Scientist: The target is an HMA domain-containing protein.

Target sequence: MKTTLEIQNLKCGGCANTIINKLSTVSGIDTVSVNTEHNTVELSYESEAHLEDAKKLLKTIGYPIAGDKNALGTKAKSFVSCAIGRVNS

Starting binder sequence: SELVIMFRIVEMVLGLIVKDEEKKLRRFVRRMNRILRRVLRGDKRARRRFYNRLRRYHNRVVRKYGHRPKVREQLKDIRELIDDARDYLNNQ

Predicted starting complex, target first:
């Protein structure tokens, strides 16, 4: 099964690298791609439970689904994720 | 709290930028932690002090370290967080 998720706080290639690397570690998730121009993540998943795990991870690393709460701390986490992806990953 | 998470991240990123002024950063962080404790207890005057001192320190870091494009981008991200924190506090 495939889906495309619109996400918040996506800025540039560093953010994309972190998202791909982190989501690739999630059980039941594969074929991850990120489009920084459209602020989307495309992925394949085995079940709705695995998709929910992927959504939770995205929120945890600072990239909540469009429409979800984007709390101050969540936005701050995206800056760390982005920096790791650019410089120190 | 969201404010604590934000400030710890700002501290971490600033630490990567101002490596040659680590002692100055530590002194600033100690002062900010004292103010932050007052904010968390509900001291509304401390809210303004927290924002103003954080913005002032950020401005200094921009002047000294902002000549490199990557550092300037990181400092723009930090400024956005600082402004978001002001909005967060105004809505508490």
């Amino acid at each position: 099964m495939k889906t495309t998720l619109e996400i918040q706080n996506l800025k540039c290639g560093g953010c994309a690298n972190t998202i791909i690397n982190k989501l690739s570690t999630v059980s039941g998730i594969d074929t991850v791609s990120v489009n920084t121009e459209h602020n989307t993540v495309e992925l394949s998943y085995e079940s709705e439970a695995h998709l929910e795990d992927a959504k939770k991870l995205l929120k945890t690393i600072g990239y909540p689904i469009a429409g979800d709460k984007n709390a101050l701390g969540t936005k701050a986490k995206s800056f760390v994720s982005c920096a790791i992806g650019r410089v120190n990953s | 709290s969201e404010l604590v998470i934000m400030f710890r991240i700002v501290e971490m990123v600033l630490g990567l930028i101002v490596k040659d002024e680590e002692k100055k950063l530590r002194r600033f962080v100690r002062r900010m932690n004292r103010i932050l404790r007052r904010v968390l207890r509900g001291d509304k005057r401390a809210r303004r002090r927290f924002y103003n001192r954080l913005r002032r320190y950020h401005n200094r870091v921009v002047r000294k370290y902002g000549h490199r494009p990557k550092v300037r981008e990181q400092l723009k991200d930090i400024r956005e967080l600082i402004d978001d924190a002001r909005d967060y506090l105004n809505n508490q």

Colleague: All the structures and binding outcomes here come from a computational model, and none is measured.

Scientist: The first round is p.Met6Glu, in the binder's first helix. How does it do?

Colleague: Predicted binding is weaker, so the starting design remains the current lead. Met6 rests against the target's Leu72, and with glutamate the model cannot place the binder reliably. A charged group is probably a poor partner for that hydrophobic side chain.

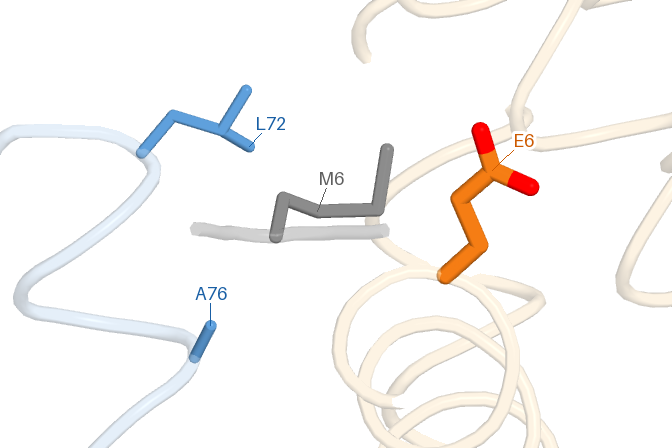
The p.Met6Glu swap, overlaid on the earlier pose, with the old side chain in gray, the new one in orange and target Leu72 and Ala76 in blue. Only one of the repeated predictions is pictured each time, with dashes for its possible hydrogen bonds; only those that persist from model to model count as bonds in the text.

Scientist: What about p.Leu3Trp, near the start of that helix?

Colleague: It ranks worse and is dropped. Leu3 only grazes the target's Leu72, and the tryptophan variant has no dependable bound arrangement. The large ring may be hard to accommodate, though so faint a contact explains little.

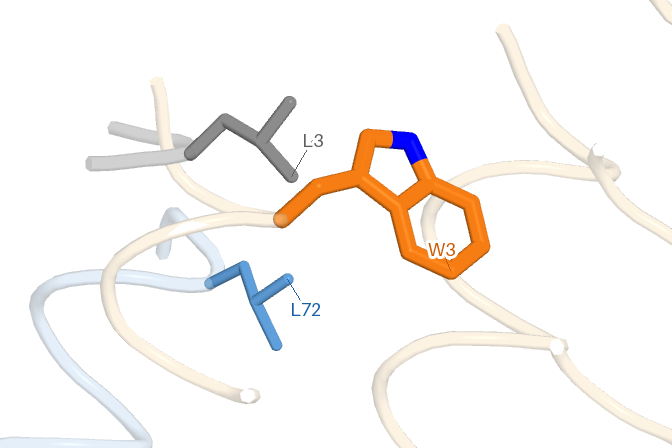
The p.Leu3Trp swap beside target Leu72.

Scientist: And tryptophan one position earlier, p.Glu2Trp?

Colleague: That comes out behind in the prediction. Glu2 lies against the target's Ala71 and hydrogen bonds to the backbone of its Gly73. Tryptophan lacks the carboxylate to accept such a bond, which may be why the binder's placement becomes uncertain.

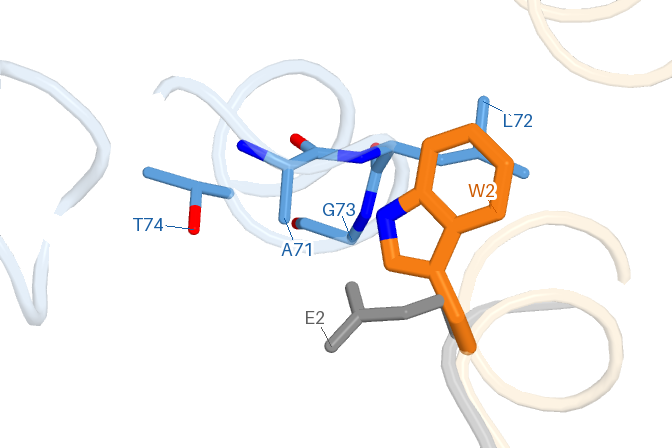
The p.Glu2Trp swap, overlaid on the earlier pose, with target Ala71, Leu72, Gly73 and Thr74.

Scientist: Back at binder position 3, how does p.Leu3Met fare?

Colleague: It is predicted to bind worse than the current lead. Methionine is hydrophobic and close to leucine in size, yet no convincing complex emerges. Bulk alone therefore cannot account for both swaps here, and leucine's light touch on target Leu72 leaves the cause unclear.

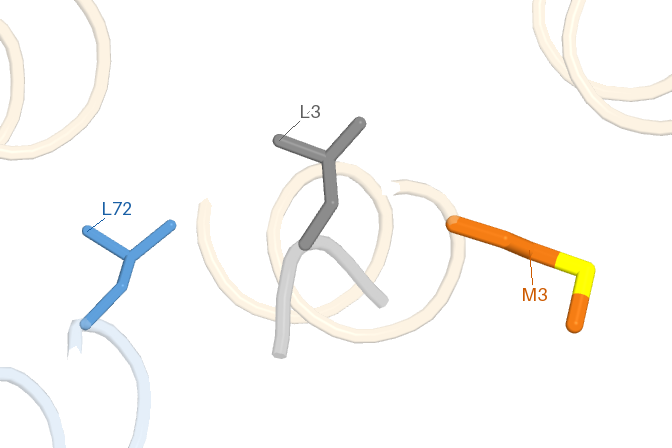
The p.Leu3Met swap, overlaid on the earlier pose, near target Leu72.

Scientist: What does p.Asp84Val do in the binder's fourth helix?

Colleague: It weakens predicted binding. Asp84 forms a salt bridge with the target's Lys75, which valine cannot do, and the variant's position on the target is unresolved. Valine also branches close to the backbone, a shape that helices tend to disfavor, so either effect could contribute.

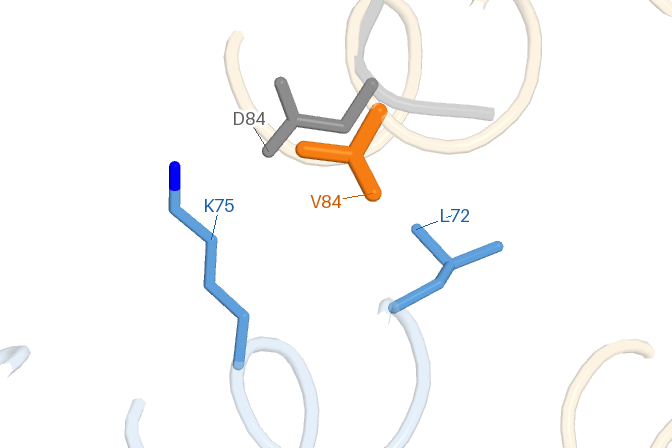
The p.Asp84Val swap, overlaid on the earlier pose, with target Leu72 and Lys75.

Scientist: How does p.Glu2Leu compare, in the first helix?

Colleague: It ranks worse, with no trustworthy pose. Leucine suits a helix and is smaller than tryptophan, but its side chain cannot hydrogen bond to the backbone of target Gly73. That suggests polarity matters at this position.

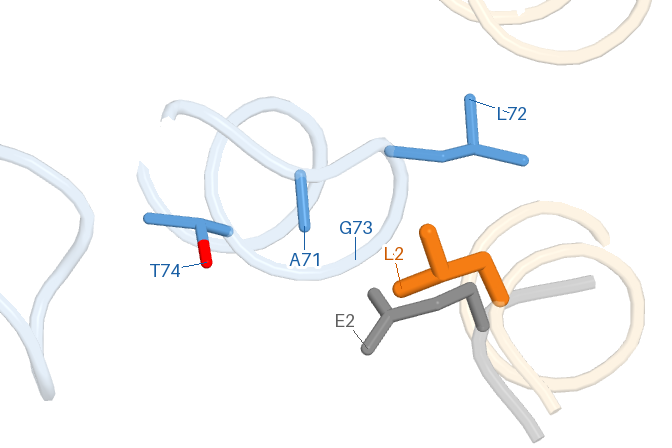
The p.Glu2Leu swap, overlaid on the earlier pose, with target Ala71 through Thr74.

Scientist: And p.Glu2Lys at the same site?

Colleague: Predicted binding is weaker again, and the model is unsure where the binder sits. Lysine is polar, but it donates hydrogen bonds where glutamate accepts them. All three replacements fit the idea that the target's backbone at Gly73 needs an acceptor.

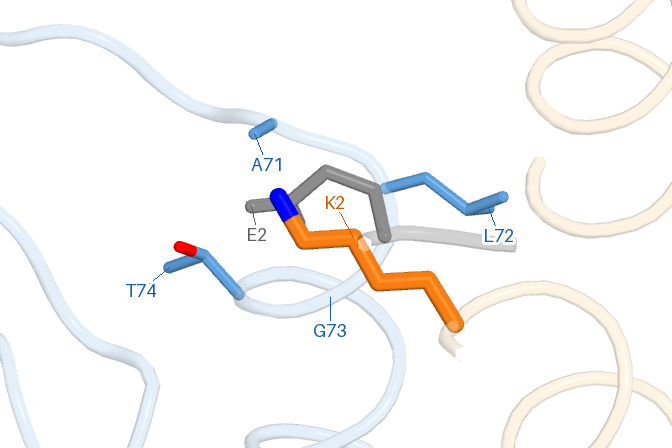
The p.Glu2Lys swap beside target Ala71 through Thr74.

Scientist: The next round is p.Asp84Tyr, in the fourth helix. What happens?

Colleague: It comes out behind in the prediction, leaving the starting design as the current lead. Like valine, tyrosine gives up the charge that pairs with target Lys75, and no reliable complex is found. Losing that charge is the simplest explanation covering both swaps.

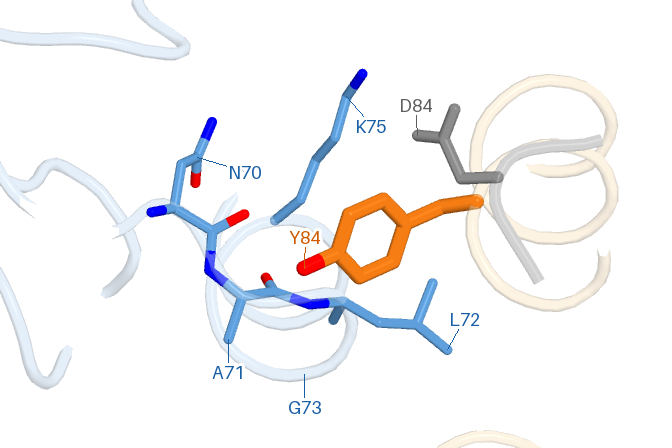
The p.Asp84Tyr swap, overlaid on the earlier pose, with target residues including Leu72 and Lys75.

Scientist: What about p.Ile9Ala, further along the first helix?

Colleague: It is predicted to bind far better and becomes the current lead. Ile9 touches the target's Ala76, Lys77 and Val80, whereas Ala9 touches only Ala76. In exchange, binder Ile5 reaches target Lys77 and binder Met12 reaches target Val80, although binder Glu80 loses its packing and salt bridge with target Lys75. Isoleucine probably acts as a wedge, and a methyl group lets the neighboring side chains settle onto the target helix.

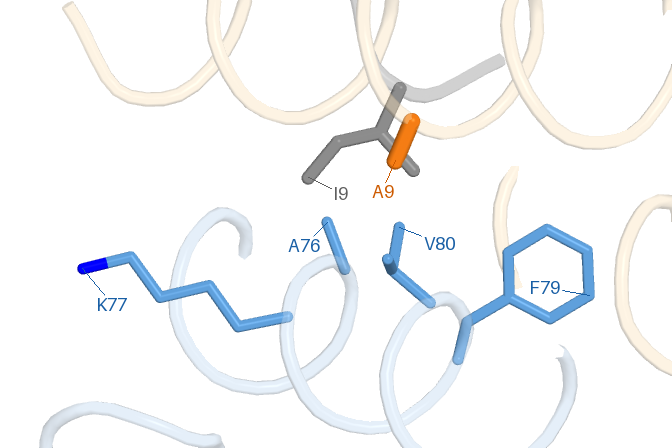
The p.Ile9Ala swap with target Ala76, Lys77, Phe79 and Val80.

Scientist: With Ala9 carried forward, how does p.Gly15Leu do in the same helix?

Colleague: It ranks about the same and is not kept. Neither glycine nor leucine makes a consistent contact with the target from here. Binder Val13 picks up packing against target Val80 and Ala83, but that brings no evident advantage.

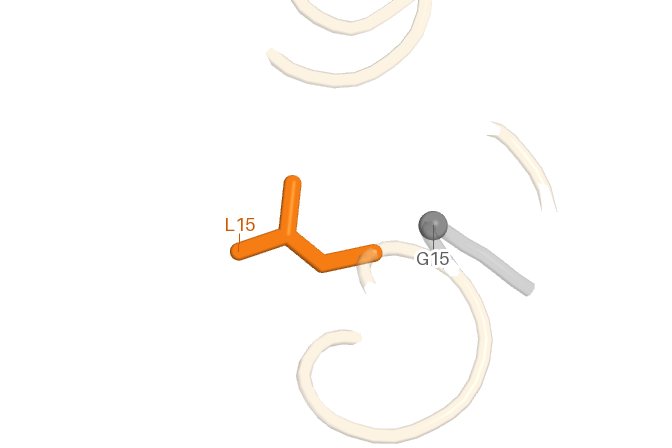
The p.Gly15Leu swap, with no target residue near enough to be drawn.

Scientist: And p.Met6Leu, also in the first helix?

Colleague: Predicted binding is stronger, so Leu6 joins Ala9 in the current lead. Leucine keeps methionine's contact with target Leu72 and adds target Ala76. Binder Val13 shifts from the target's Phe79 to its Val80 and Ala83, and binder Leu16 also meets Ala83. Meanwhile binder Ile78 and Ala85 lose their packing on target Phe79 and Leu72, respectively. Taken with the glutamate result, this suggests that position 6 needs a hydrophobic side chain, with compact leucine fitting better than flexible methionine.

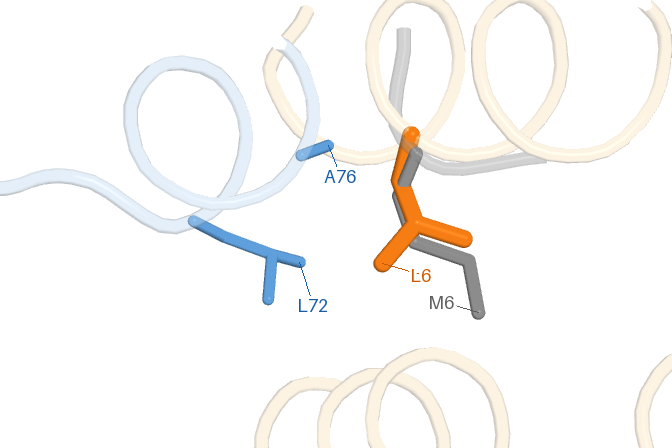
The p.Met6Leu swap with target Leu72 and Ala76.

Scientist: In the fourth helix, what comes of p.Gln74Ile?

Colleague: It ranks worse than the current lead. Glutamine brushes the target's Ala83 and Arg86, and isoleucine brushes its Phe79 and Arg86. The clearer changes are in the binder's first helix, where Leu6, Met12 and Leu16 lose contact with target Ala76, Val80 and Ala83, respectively. The branched side chain may alter how the whole binder sits.

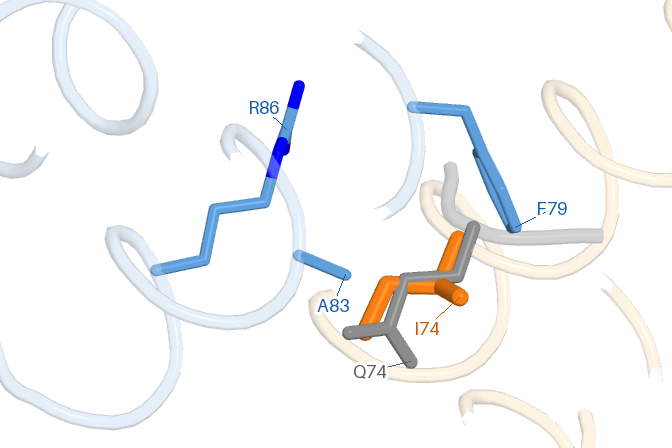
The p.Gln74Ile swap with target Phe79, Ala83 and Arg86.

Scientist: How about p.Ile5Asp, in the first helix?

Colleague: That is predicted to bind far worse. Ile5 covers the target's Gly73 and Lys77, while aspartate retains only Gly73 and forms no salt bridge with the lysine. Binder Leu6 also loses target Ala76, and binder Leu16 loses target Ala83. The exposed glycine backbone and lysine's hydrocarbon stem likely suit a nonpolar partner, so a nearby positive charge is not enough reason to add an acid.

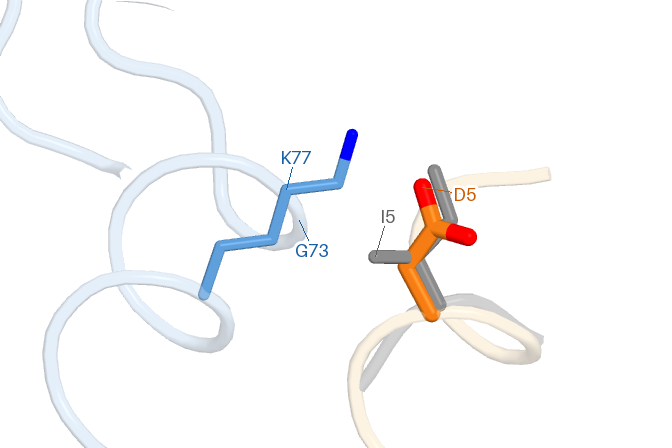
The p.Ile5Asp swap with target Gly73 and Lys77.

Scientist: What is the result for p.Ala85Trp, in the fourth helix?

Colleague: It falls far behind in the prediction. Ala85 sits just within reach of the target's Leu72, and with tryptophan the model finds no credible bound position. There is probably too little room for the ring, either against the target or within the binder itself.

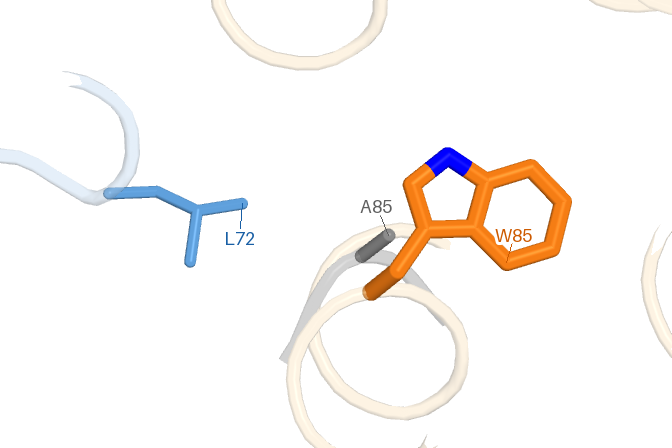
The p.Ala85Trp swap beside target Leu72.

Scientist: And p.Ile78Met, in that same helix?

Colleague: It ranks better and enters the current lead alongside Leu6 and Ala9. Ile78 has no lasting target contact, but methionine lies against the target's Phe79, plausibly because its longer, unbranched chain can reach the ring. Binder Val13 returns to Phe79 too, binder Gln74 meets target Arg86, and binder Glu2 gains a hydrogen bond to the backbone of target Leu72. These gains apparently outweigh the losses: binder Leu6 and Leu16 part from target Ala76 and Ala83, and binder Glu80 loses a salt bridge to target Lys75 that comes and goes between models.

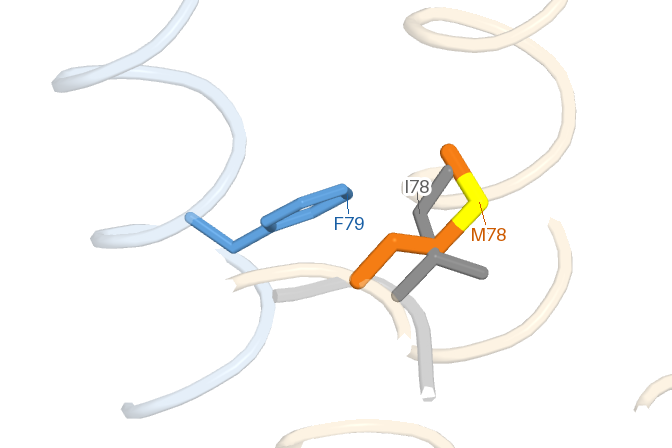
The p.Ile78Met swap beside target Phe79.

Scientist: On that background, what does p.Ala9Leu do in the first helix?

Colleague: Predicted binding is much weaker, so alanine stays. Leucine extends beyond target Ala76 to Lys77 and Val80, just as isoleucine does. Binder Glu2 loses its hydrogen bond to target Leu72, and binder Gln74 comes off target Arg86. Both larger residues touch more of the target locally yet rank far below alanine, which supports the idea that bulk here props the surfaces apart.

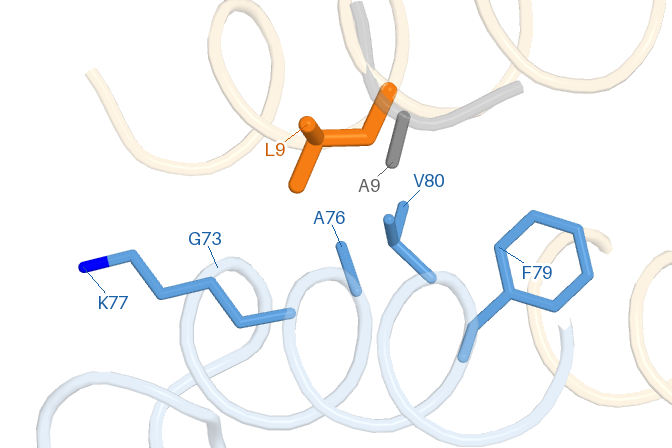
The p.Ala9Leu swap with target Gly73, Ala76, Lys77, Phe79 and Val80.

Scientist: How does p.Lys70Glu fare, in the fourth helix?

Colleague: Predicted binding is essentially unchanged, and the current lead stands. Lys70 only skims the target's Arg86 and Ser89. Glutamate could in principle pair with that arginine, but it makes no persistent contact, and binder Gln74 loses its packing there. Position 70 seems too peripheral for this charge reversal to matter.

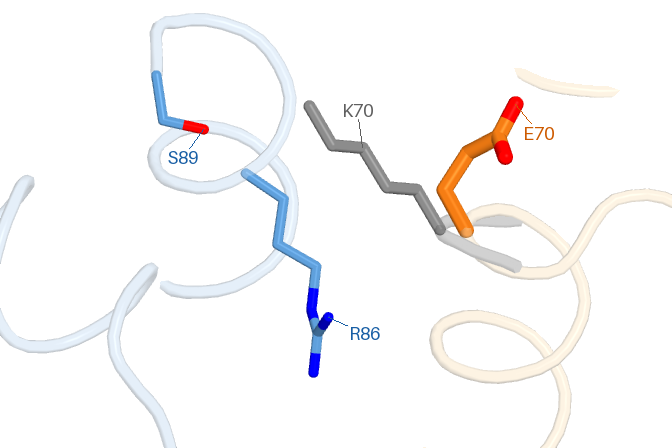
The p.Lys70Glu swap with target Arg86 and Ser89.

Scientist: Which design ranks best overall?

Colleague: The one carrying p.Met6Leu, p.Ile9Ala and p.Ile78Met. It is predicted to bind far better than the starting design, and its interface is modelled with confidence.

Its sequence is: SELVILFRAVEMVLGLIVKDEEKKLRRFVRRMNRILRRVLRGDKRARRRFYNRLRRYHNRVVRKYGHRPKVREQLKDMRELIDDARDYLNNQ

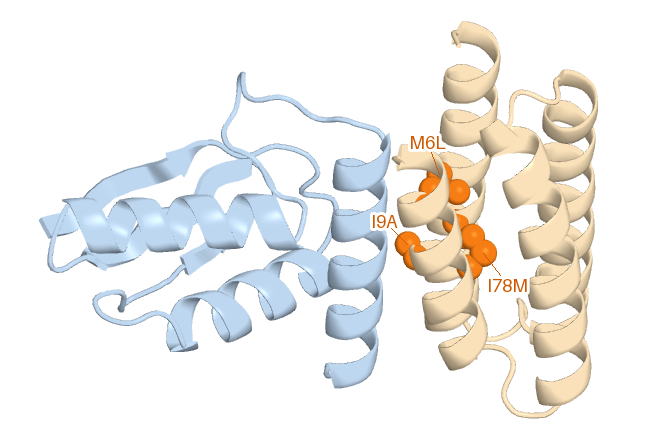
The whole final complex, with the target in pale blue, the binder in pale orange and the side chains that differ from the start as orange spheres.

Scientist: So what does this target want from a binder?

Colleague: The predictions favor two binder helices fitted closely against the target's helical stretch from Leu72 to Arg86. On the first helix, they favor a small residue at position 9, opposite target Ala76, with hydrophobic neighbors around it. Binder Ile5 covers target Gly73 and Lys77, Leu6 meets target Leu72, Met12 meets target Val80, and Val13 meets target Phe79 and Ala83. At position 2, they favor glutamate, which accepts hydrogen bonds from the target's backbone.

On the fourth helix, they favor methionine at position 78 against target Phe79. Binder Leu81 lies across target Lys75, Ala76 and Phe79, and binder Tyr88 rests on target Leu72. Binder Glu73 and Asp77 pair with target Arg86, and binder Glu80 with target Lys11. Of those positions, only 78 is tested by a swap. Glutamine is preferred to isoleucine at binder position 74, and aspartate to valine or tyrosine at 84, although Asp84's salt bridge is not among the final contacts.

The predictions argue against bulk at binder positions 9 and 85, acids at 5 and 6, and removing the acceptor at 2. They also favor keeping binder Leu3, for reasons the contacts do not reveal.